Student: The target is a nucleotidyltransferase family protein from Rhodothermaceae: MPTHNSITGMPRLQPEVQHALAFTRQWLQRAYGERLHHLILYGSQARGEAHAESDVDLILVLQGPVDIATELKRLTVLKLELLDRFGRYVSFQPVDVHTFQDTSHPFFRNVHAEGISLL

The starting binder is a nanobody, numbered sequentially along its chain: QVQLVESGGGLVQAGGSLRLSCAASGSTLRIIRMGWYRQAPGKERELVAAIRMNGIINYADSVKGRFTISRDNAKNTVYLQMNSLKPEDTAVYYCNFMYVRVVGGLLERHSYWGKGTPVTVSS

The predicted pose of the binder on its target:
């Protein structure tokens, strides 16, 4: 499992990214409740390779069946809020718990190695 | 379709100034970021300055205090005022607009690049 880290304890993240992640976490907790299993930061932000204009890449791990299109449509409101408030494009990859835990998949293997849990 | 119209490049002596402009034309767009990038021969394209729709501005360290980015939202136009130019500022300068659309309930992000305008700073 990715290492948990406090959003405000991640000094490599720019302040607006930290604020965007905090807003995202709170929004997702309200929207998904107990269905929200993990929220994982990956990509350049997680690797410490982000520059001032880098995107923020998140995996949204949900309990139960996941219809990716349904969840992405639900997240459109959040993504627009993040652009309006923080000027950041945040991408989401919704996945169910079982798919996320399948380390035979190269993408999720890399996320387990370098991702940062935000819950 | 987005079309970008750039102007303002050219040849200038070290210490001089240039003002670049870039306007987006075409269909109505929700533009979320406008910016300038540059590419010198043999180097990767790098961010020079960007301004987001919420007003946040970012500059490359190498241009802070010398370059100023600004925008006219009514005209979908971005400007780059370049002062105290140095020979190392020599590059092709590109404007970049990032915009979003909601299509079928999904948020799509697109970016569009200008053709570039050469800037040469002579000693």
């Amino acid at each position: 499992m990715p290492t948990h880290n406090s959003i405000t304890g991640m000094p490599r993240l720019q302040p607006e990214v930290q604020h965007a992640l905090a807003f995202t976490r709170q929004w997702l907790q309200r929207a998904y409740g107990e269905r929200l299993h993990h929220l994982i930061l990956y990509g350049s932000q997680a690797r410490g390779e982000a520059h001032a204009e880098s995107d923020v890449d998140l995996i949204l791990v949900l309990q139960g069946p996941v219809d990716i299109a349904t969840e992405l449509k639900r997240l459109t409101v959040l993504k627009l809020e993040l652009l309006d408030r923080f000027g950041r494009y945040v991408s989401f990859q919704p996945v169910d718990v079982h798919t996320f835990q399948d380390t035979s998949h190269p993408f999720f293997r890399n996320v387990h190695a370098e991702g940062i849990s935000l819950l | 379709q987005v079309q970008l119209v750039e102007s303002g490049g050219g040849l200038v002596q070290a210490g001089g100034s240039l003002r670049l402009s870039c306007a987006a034309s075409g269909s109505t767009l929700r533009i979320i970021r406008m910016g300038w990038y540059r590419q010198a021969p043999g180097k990767e394209r790098e961010l020079v300055a960007a301004i987001r729709m919420n007003g946040i501005i970012n500059y490359a360290d190498s241009v802070k205090g010398r370059f100023t980015i600004s925008r006219d939202n009514a005209k979908n136009t971005v400007y780059l005022q370049m002062n105290s130019l140095k020979p190392e500022d020599t590059a092709v300068y590109y404007c970049n607009f990032m915009y979003v659309r909601v299509v079928g309930g999904l948020l799509e992000r697109h970016s569009y690049w200008g053709k570039g305008t050469p800037v040469t700073v002579s000693s």

Tutor: Every structure and effect described here is computed rather than measured.

Student: How do R to K at position 30 and R to K at position 109 affect the binder's recognition of the target?

Tutor: R30, in CDR1, forms a salt bridge with target D84. R109, in CDR3, forms one with target D55 and rests against Y89. Predicted recognition looks essentially the same. Both lysines keep those contacts, so either positive side chain seems to serve.

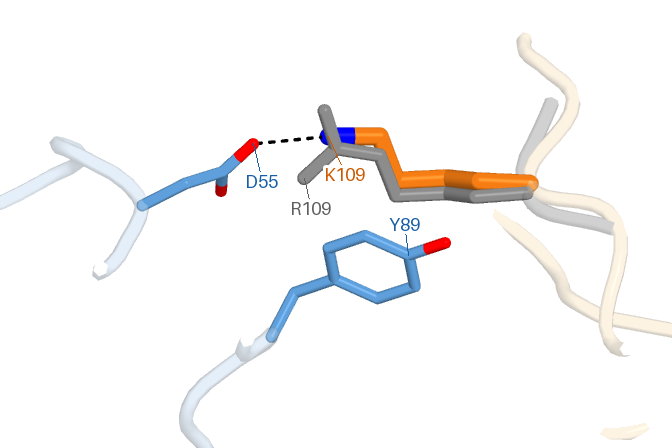
R to K at position 109 beside D55 and Y89, with the old side chain gray, the new one orange and target residues blue. Dashes in these pictures mark polar contacts in a single prediction; a bond that most other predictions lack is treated as absent in the text.

Student: Say whether V to L at position 100 raises binding.

Tutor: V100, in CDR3, lies against target L83. The change lowers predicted binding sharply. Leucine still touches L83, so the contacts don't explain the loss; perhaps the longer side chain fits poorly.

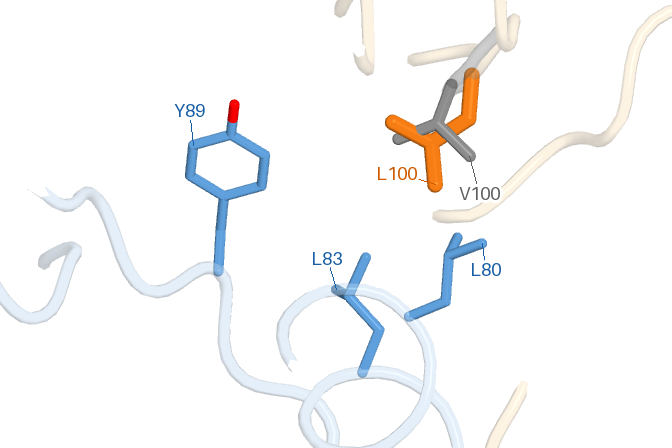
V to L at position 100, near target L80, L83 and Y89.

Student: Do I to V at position 32 and R to G at position 109 make a weaker binder?

Tutor: I32, in CDR1, touches target L83, while R109 pairs with D55. Yes, a weaker binder is predicted. V32 still reaches L83, and G109 makes a backbone hydrogen bond to target Y89, but the salt bridge is gone. Either change could be responsible.

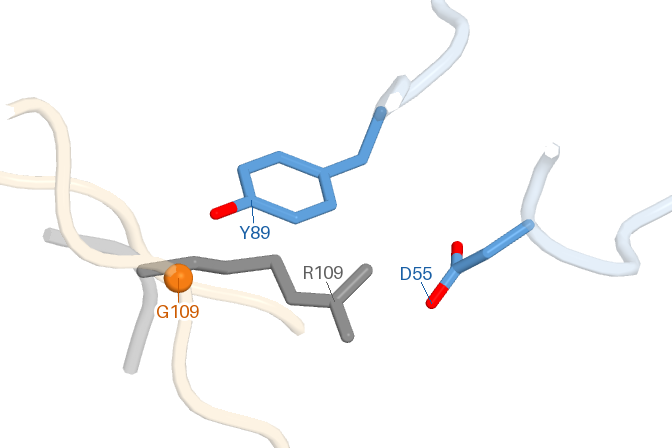
R to G at position 109, near target D55 and Y89.

Student: Does binding survive G to S at position 105 and R to Y at position 109 intact?

Tutor: G105, in CDR3, hydrogen-bonds through its backbone to target T76, and R109 meets D55 and Y89. No, predicted binding weakens greatly. The variant has no reliable placement on the target, so its contacts offer no explanation.

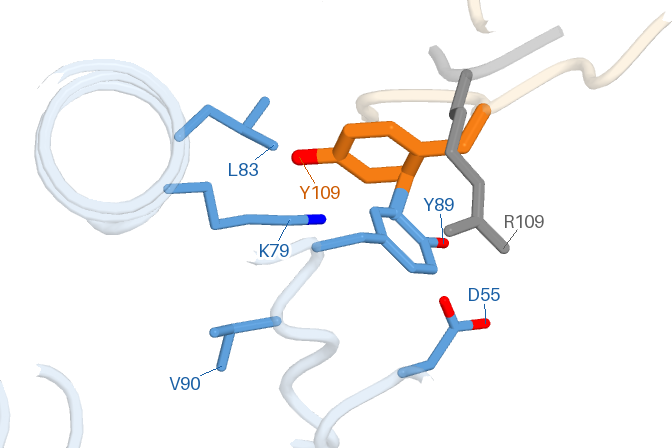
R to Y at position 109, with target D55, K79, L83, Y89 and V90.

Student: What do R to P at position 30 and L to G at position 107 do to recognition?

Tutor: R30 pairs with target D84, and L107, in CDR3, nestles against target K79 and L80. Predicted recognition suffers badly. The binding position is again uncertain, though removing both a charge and a hydrophobic side chain is a plausible cause.

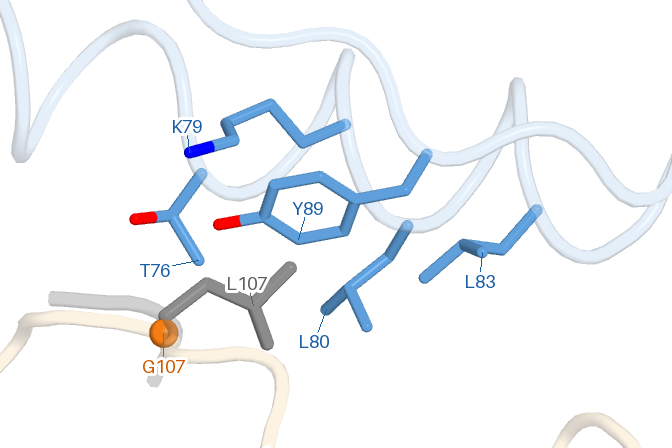
L to G at position 107, overlaid on the earlier design's pose, with target T76, K79, L80, L83 and Y89.

Student: Does R to N at position 109 raise binding?

Tutor: R109 touches target D55 and Y89. The change lowers predicted binding. Asparagine keeps Y89 but, short and neutral, loses D55. As a lone change, it suggests the salt bridge matters.

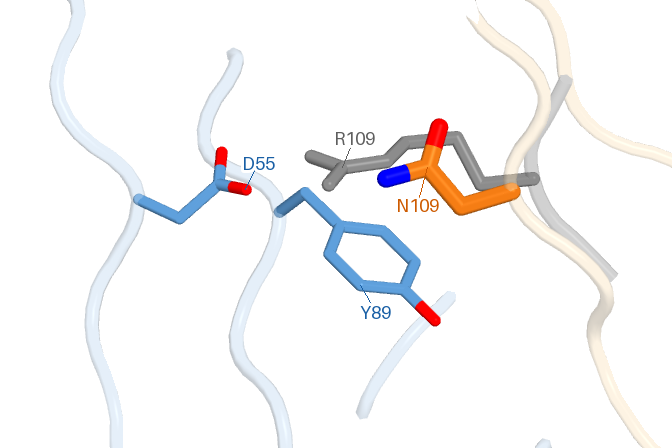
R to N at position 109, near target D55 and Y89.

Student: Is the binder weaker with R to S at position 52 and R to M at position 109?

Tutor: R109 pairs with target D55. R52, in CDR2, forms salt bridges with target E16 and E53 and hydrogen-bonds to the backbone of A52 and G87. Yes, it is predicted to be weaker. S52 makes no lasting contact and M109 keeps only Y89. Binder R33 picks up D55, apparently without making up for the losses.

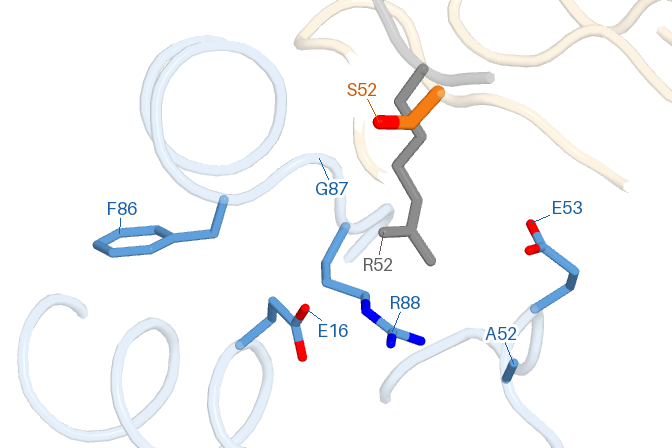
R to S at position 52, with target E16, A52, E53, F86, G87 and R88.

Student: Does binding come through R to L at position 109 intact?

Tutor: Arginine there meets both D55 and Y89 on the target. No, predicted binding weakens. Leucine retains only Y89, so hydrophobic contact seems no substitute for charge.

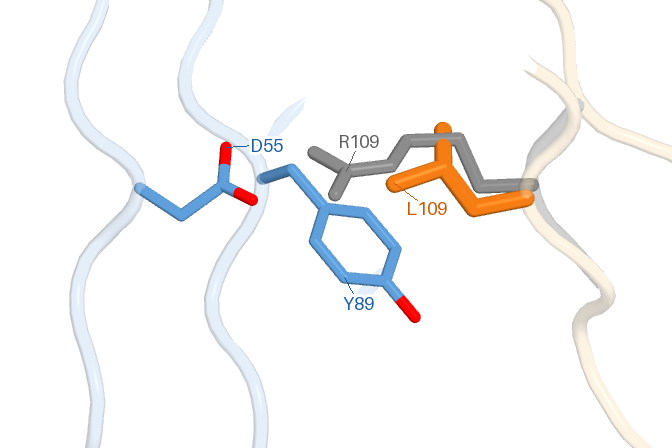
R to L at position 109, near target D55 and Y89.

Student: How does recognition respond to L to F at position 106 and R to K at position 109?

Tutor: L106, in CDR3, sits against target L72 and K73, and R109 pairs with D55. Predicted recognition is about the same. F106 also reaches target A69, and K109 preserves the salt bridge. The starting binder remains the best design so far.

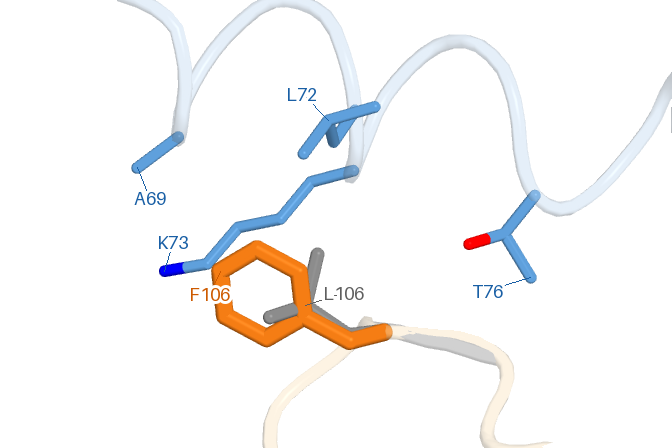
L to F at position 106, with target A69, L72, K73 and T76.

Student: Say whether I to Y at position 56 and G to V at position 105 raise binding.

Tutor: I56, in CDR2, grazes target F86, and G105 bonds to T76. They don't; predicted binding falls steeply. Y56 only brushes target E16. V105 loses the T76 bond and takes over L72 and K73 from binder L106. Both variants replacing G105 fare badly, hinting that the loop needs glycine, but each carries a second change.

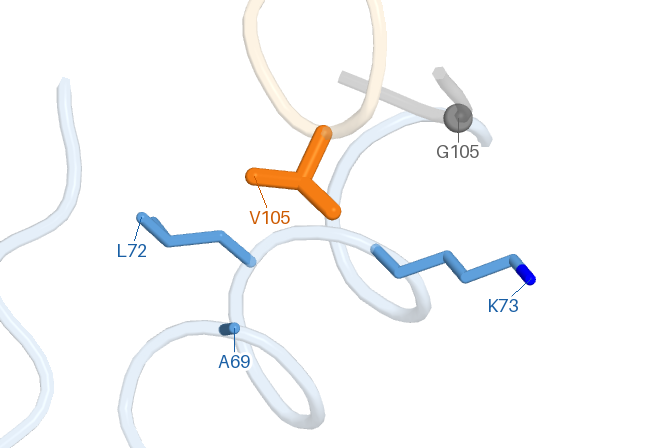
G to V at position 105, with target A69, L72 and K73.

Student: Do R to Y at position 33 and R to K at position 109 weaken the binder?

Tutor: R33, in CDR1, forms a salt bridge with target E53, as R109 does with D55. Not weaker; stronger, in fact, by prediction, and this becomes the best design so far. Y33 lies against E53, K109 keeps D55, and binder V100 and L107 gain contact with target Y89. Closer packing may outweigh the lost charge pairing, though neither change appears alone.

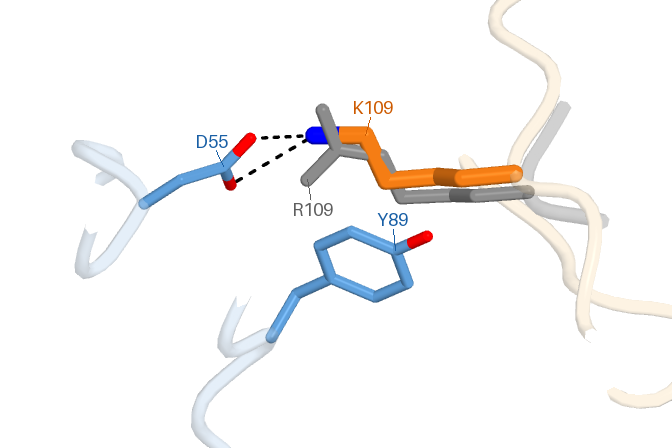
R to K at position 109, near target D55 and Y89.

Student: On that design, does binding survive L to F at position 106?

Tutor: L106 still touches target L72 and K73. Yes, predicted binding is intact. The ring adds A69 without evident benefit, so either hydrophobic residue seems adequate. Leucine stays.

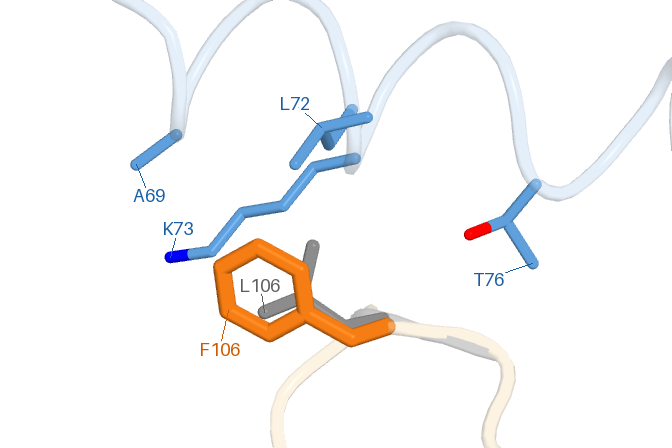
L to F at position 106, beside target A69, L72, K73 and T76.

Student: What is the effect on recognition of M to I at position 53 and M to Q at position 98?

Tutor: M53, in CDR2, rests on target L83; M98, in CDR3, has no consistent target contact. Predicted recognition improves, and both changes carry forward. I53 only skims target L83, D84 and G87, and Q98 makes no lasting contact, so the contacts leave the gain unexplained.

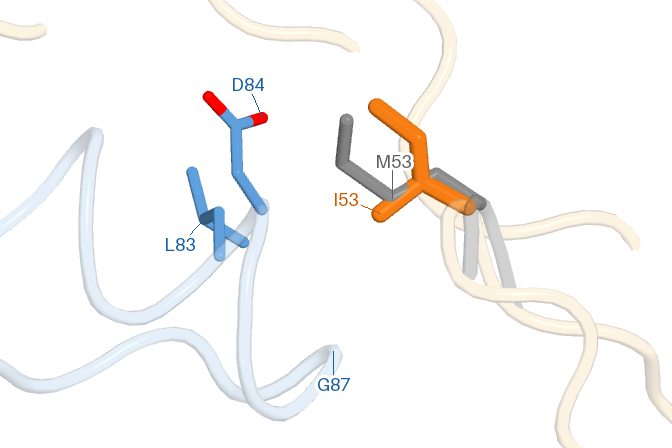
M to I at position 53, with target L83, D84 and G87.

Student: Do R to H at position 30 and N to D at position 54 raise binding?

Tutor: R30 pairs with target D84. N54, in CDR2, touches target G87 and hydrogen-bonds to the F86 backbone. They don't; they lower predicted binding. H30 loses the salt bridge and D54 the hydrogen bond, probably because histidine is mostly neutral and aspartate lacks a side-chain donor. Either loss could matter.

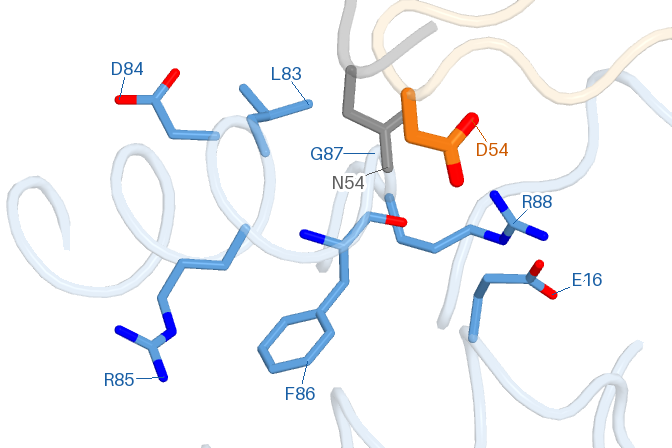
N to D at position 54, with target E16, L83, D84, R85, F86, G87 and R88.

Student: Does I to S at position 56 make a weaker binder?

Tutor: I56 now presses against target E16. The prediction is stronger, in fact, making this the best design so far. S56 just brushes target R88, while binder L47 gains target A52, I53 settles on L83, and N54 bonds to the R85 backbone. Removing hydrophobic bulk beside an acid may let CDR2 seat better.

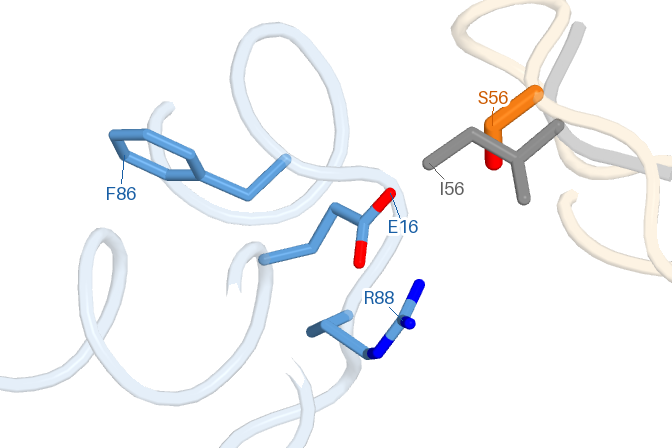
I to S at position 56, with target E16, F86 and R88.

Student: Does binding survive Y to I at position 33 and L to E at position 107 intact?

Tutor: Y33 covers target A52 and E53, and L107 touches target K79, L80 and Y89. No, predicted binding weakens greatly. I33 loses A52; E107 gains a salt bridge with K79 but loses L80. Packing may matter more here than a new charge pair, though the two effects can't be separated.

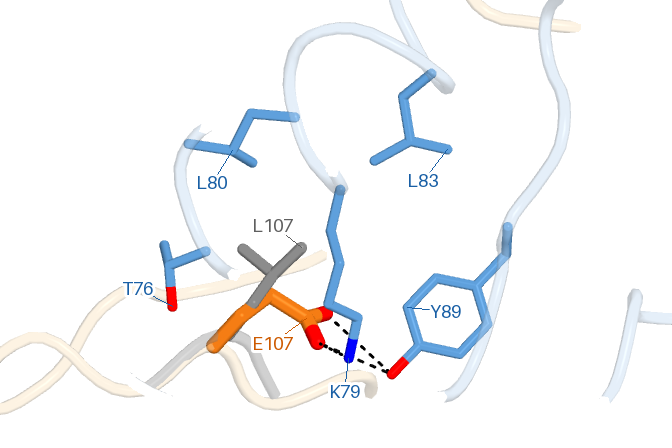
L to E at position 107, with target T76, K79, L80, L83 and Y89.

Student: How do R to Q at position 52 and N to L at position 54 affect recognition?

Tutor: R52 bonds to the target backbone at A52 and G87, and N54 at R85. Predicted recognition suffers. Q52 keeps only the A52 bond, and L54 touches target F86 and G87 without bonding. The lost hydrogen bonds are a likely cause.

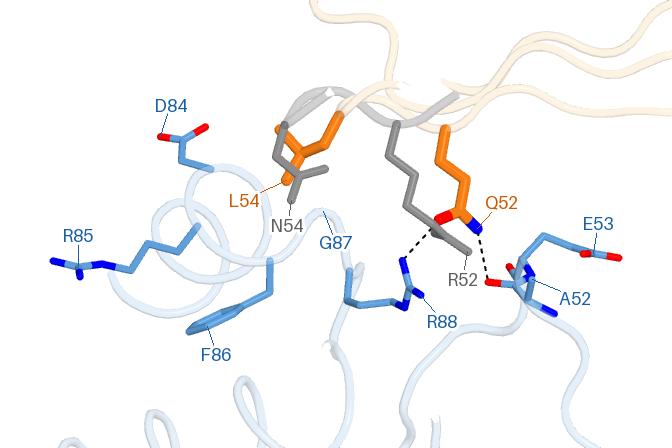
R to Q at position 52 and N to L at position 54, with target A52, E53, D84, R85, F86, G87 and R88.

Student: Say whether N to A at position 58 raises binding.

Tutor: N58, in CDR2, now only grazes target Q14. It doesn't; predicted binding is flat. Alanine makes no lasting contact, but there seems little to lose. Asparagine stays.

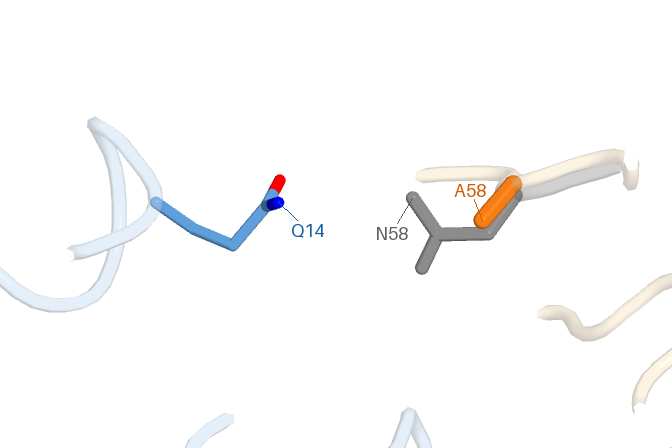
N to A at position 58, near target Q14.

Student: Which design is best overall?

Tutor: The one with Y33, I53, S56, Q98 and K109, which has a confidently modelled interface and far better predicted binding than the start: QVQLVESGGGLVQAGGSLRLSCAASGSTLRIIYMGWYRQAPGKERELVAAIRINGSINYADSVKGRFTISRDNAKNTVYLQMNSLKPEDTAVYYCNFQYVRVVGGLLEKHSYWGKGTPVTVSS

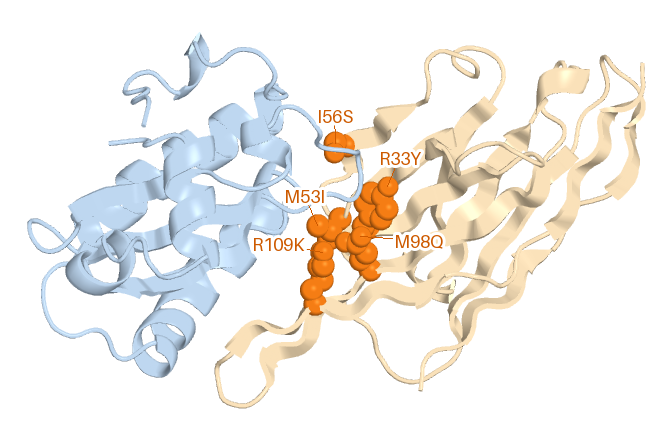
The final complex, with the target pale blue, the binder pale orange and side chains that differ from the start as orange spheres.

Student: What does this target want from a binder?

Tutor: The predictions favor arginine or lysine at binder positions 30 and 109, facing target D84 and D55. They favor hydrophobic I32, V100, L107 and leucine or phenylalanine at 106 against the target's helical face from L72 to L83 and nearby Y89. Binder Y33 suits target A52 and E53, R52 and N54 supply hydrogen bonds to the target backbone, and small, polar serine suits position 56.

They most directly disfavor an uncharged residue at 109 and leucine at 100. From paired changes, and so less certainly, they also argue against replacing G105, putting glycine or an acid at 107, or giving up the charge at 30 or the hydrogen-bond donors at 52 and 54.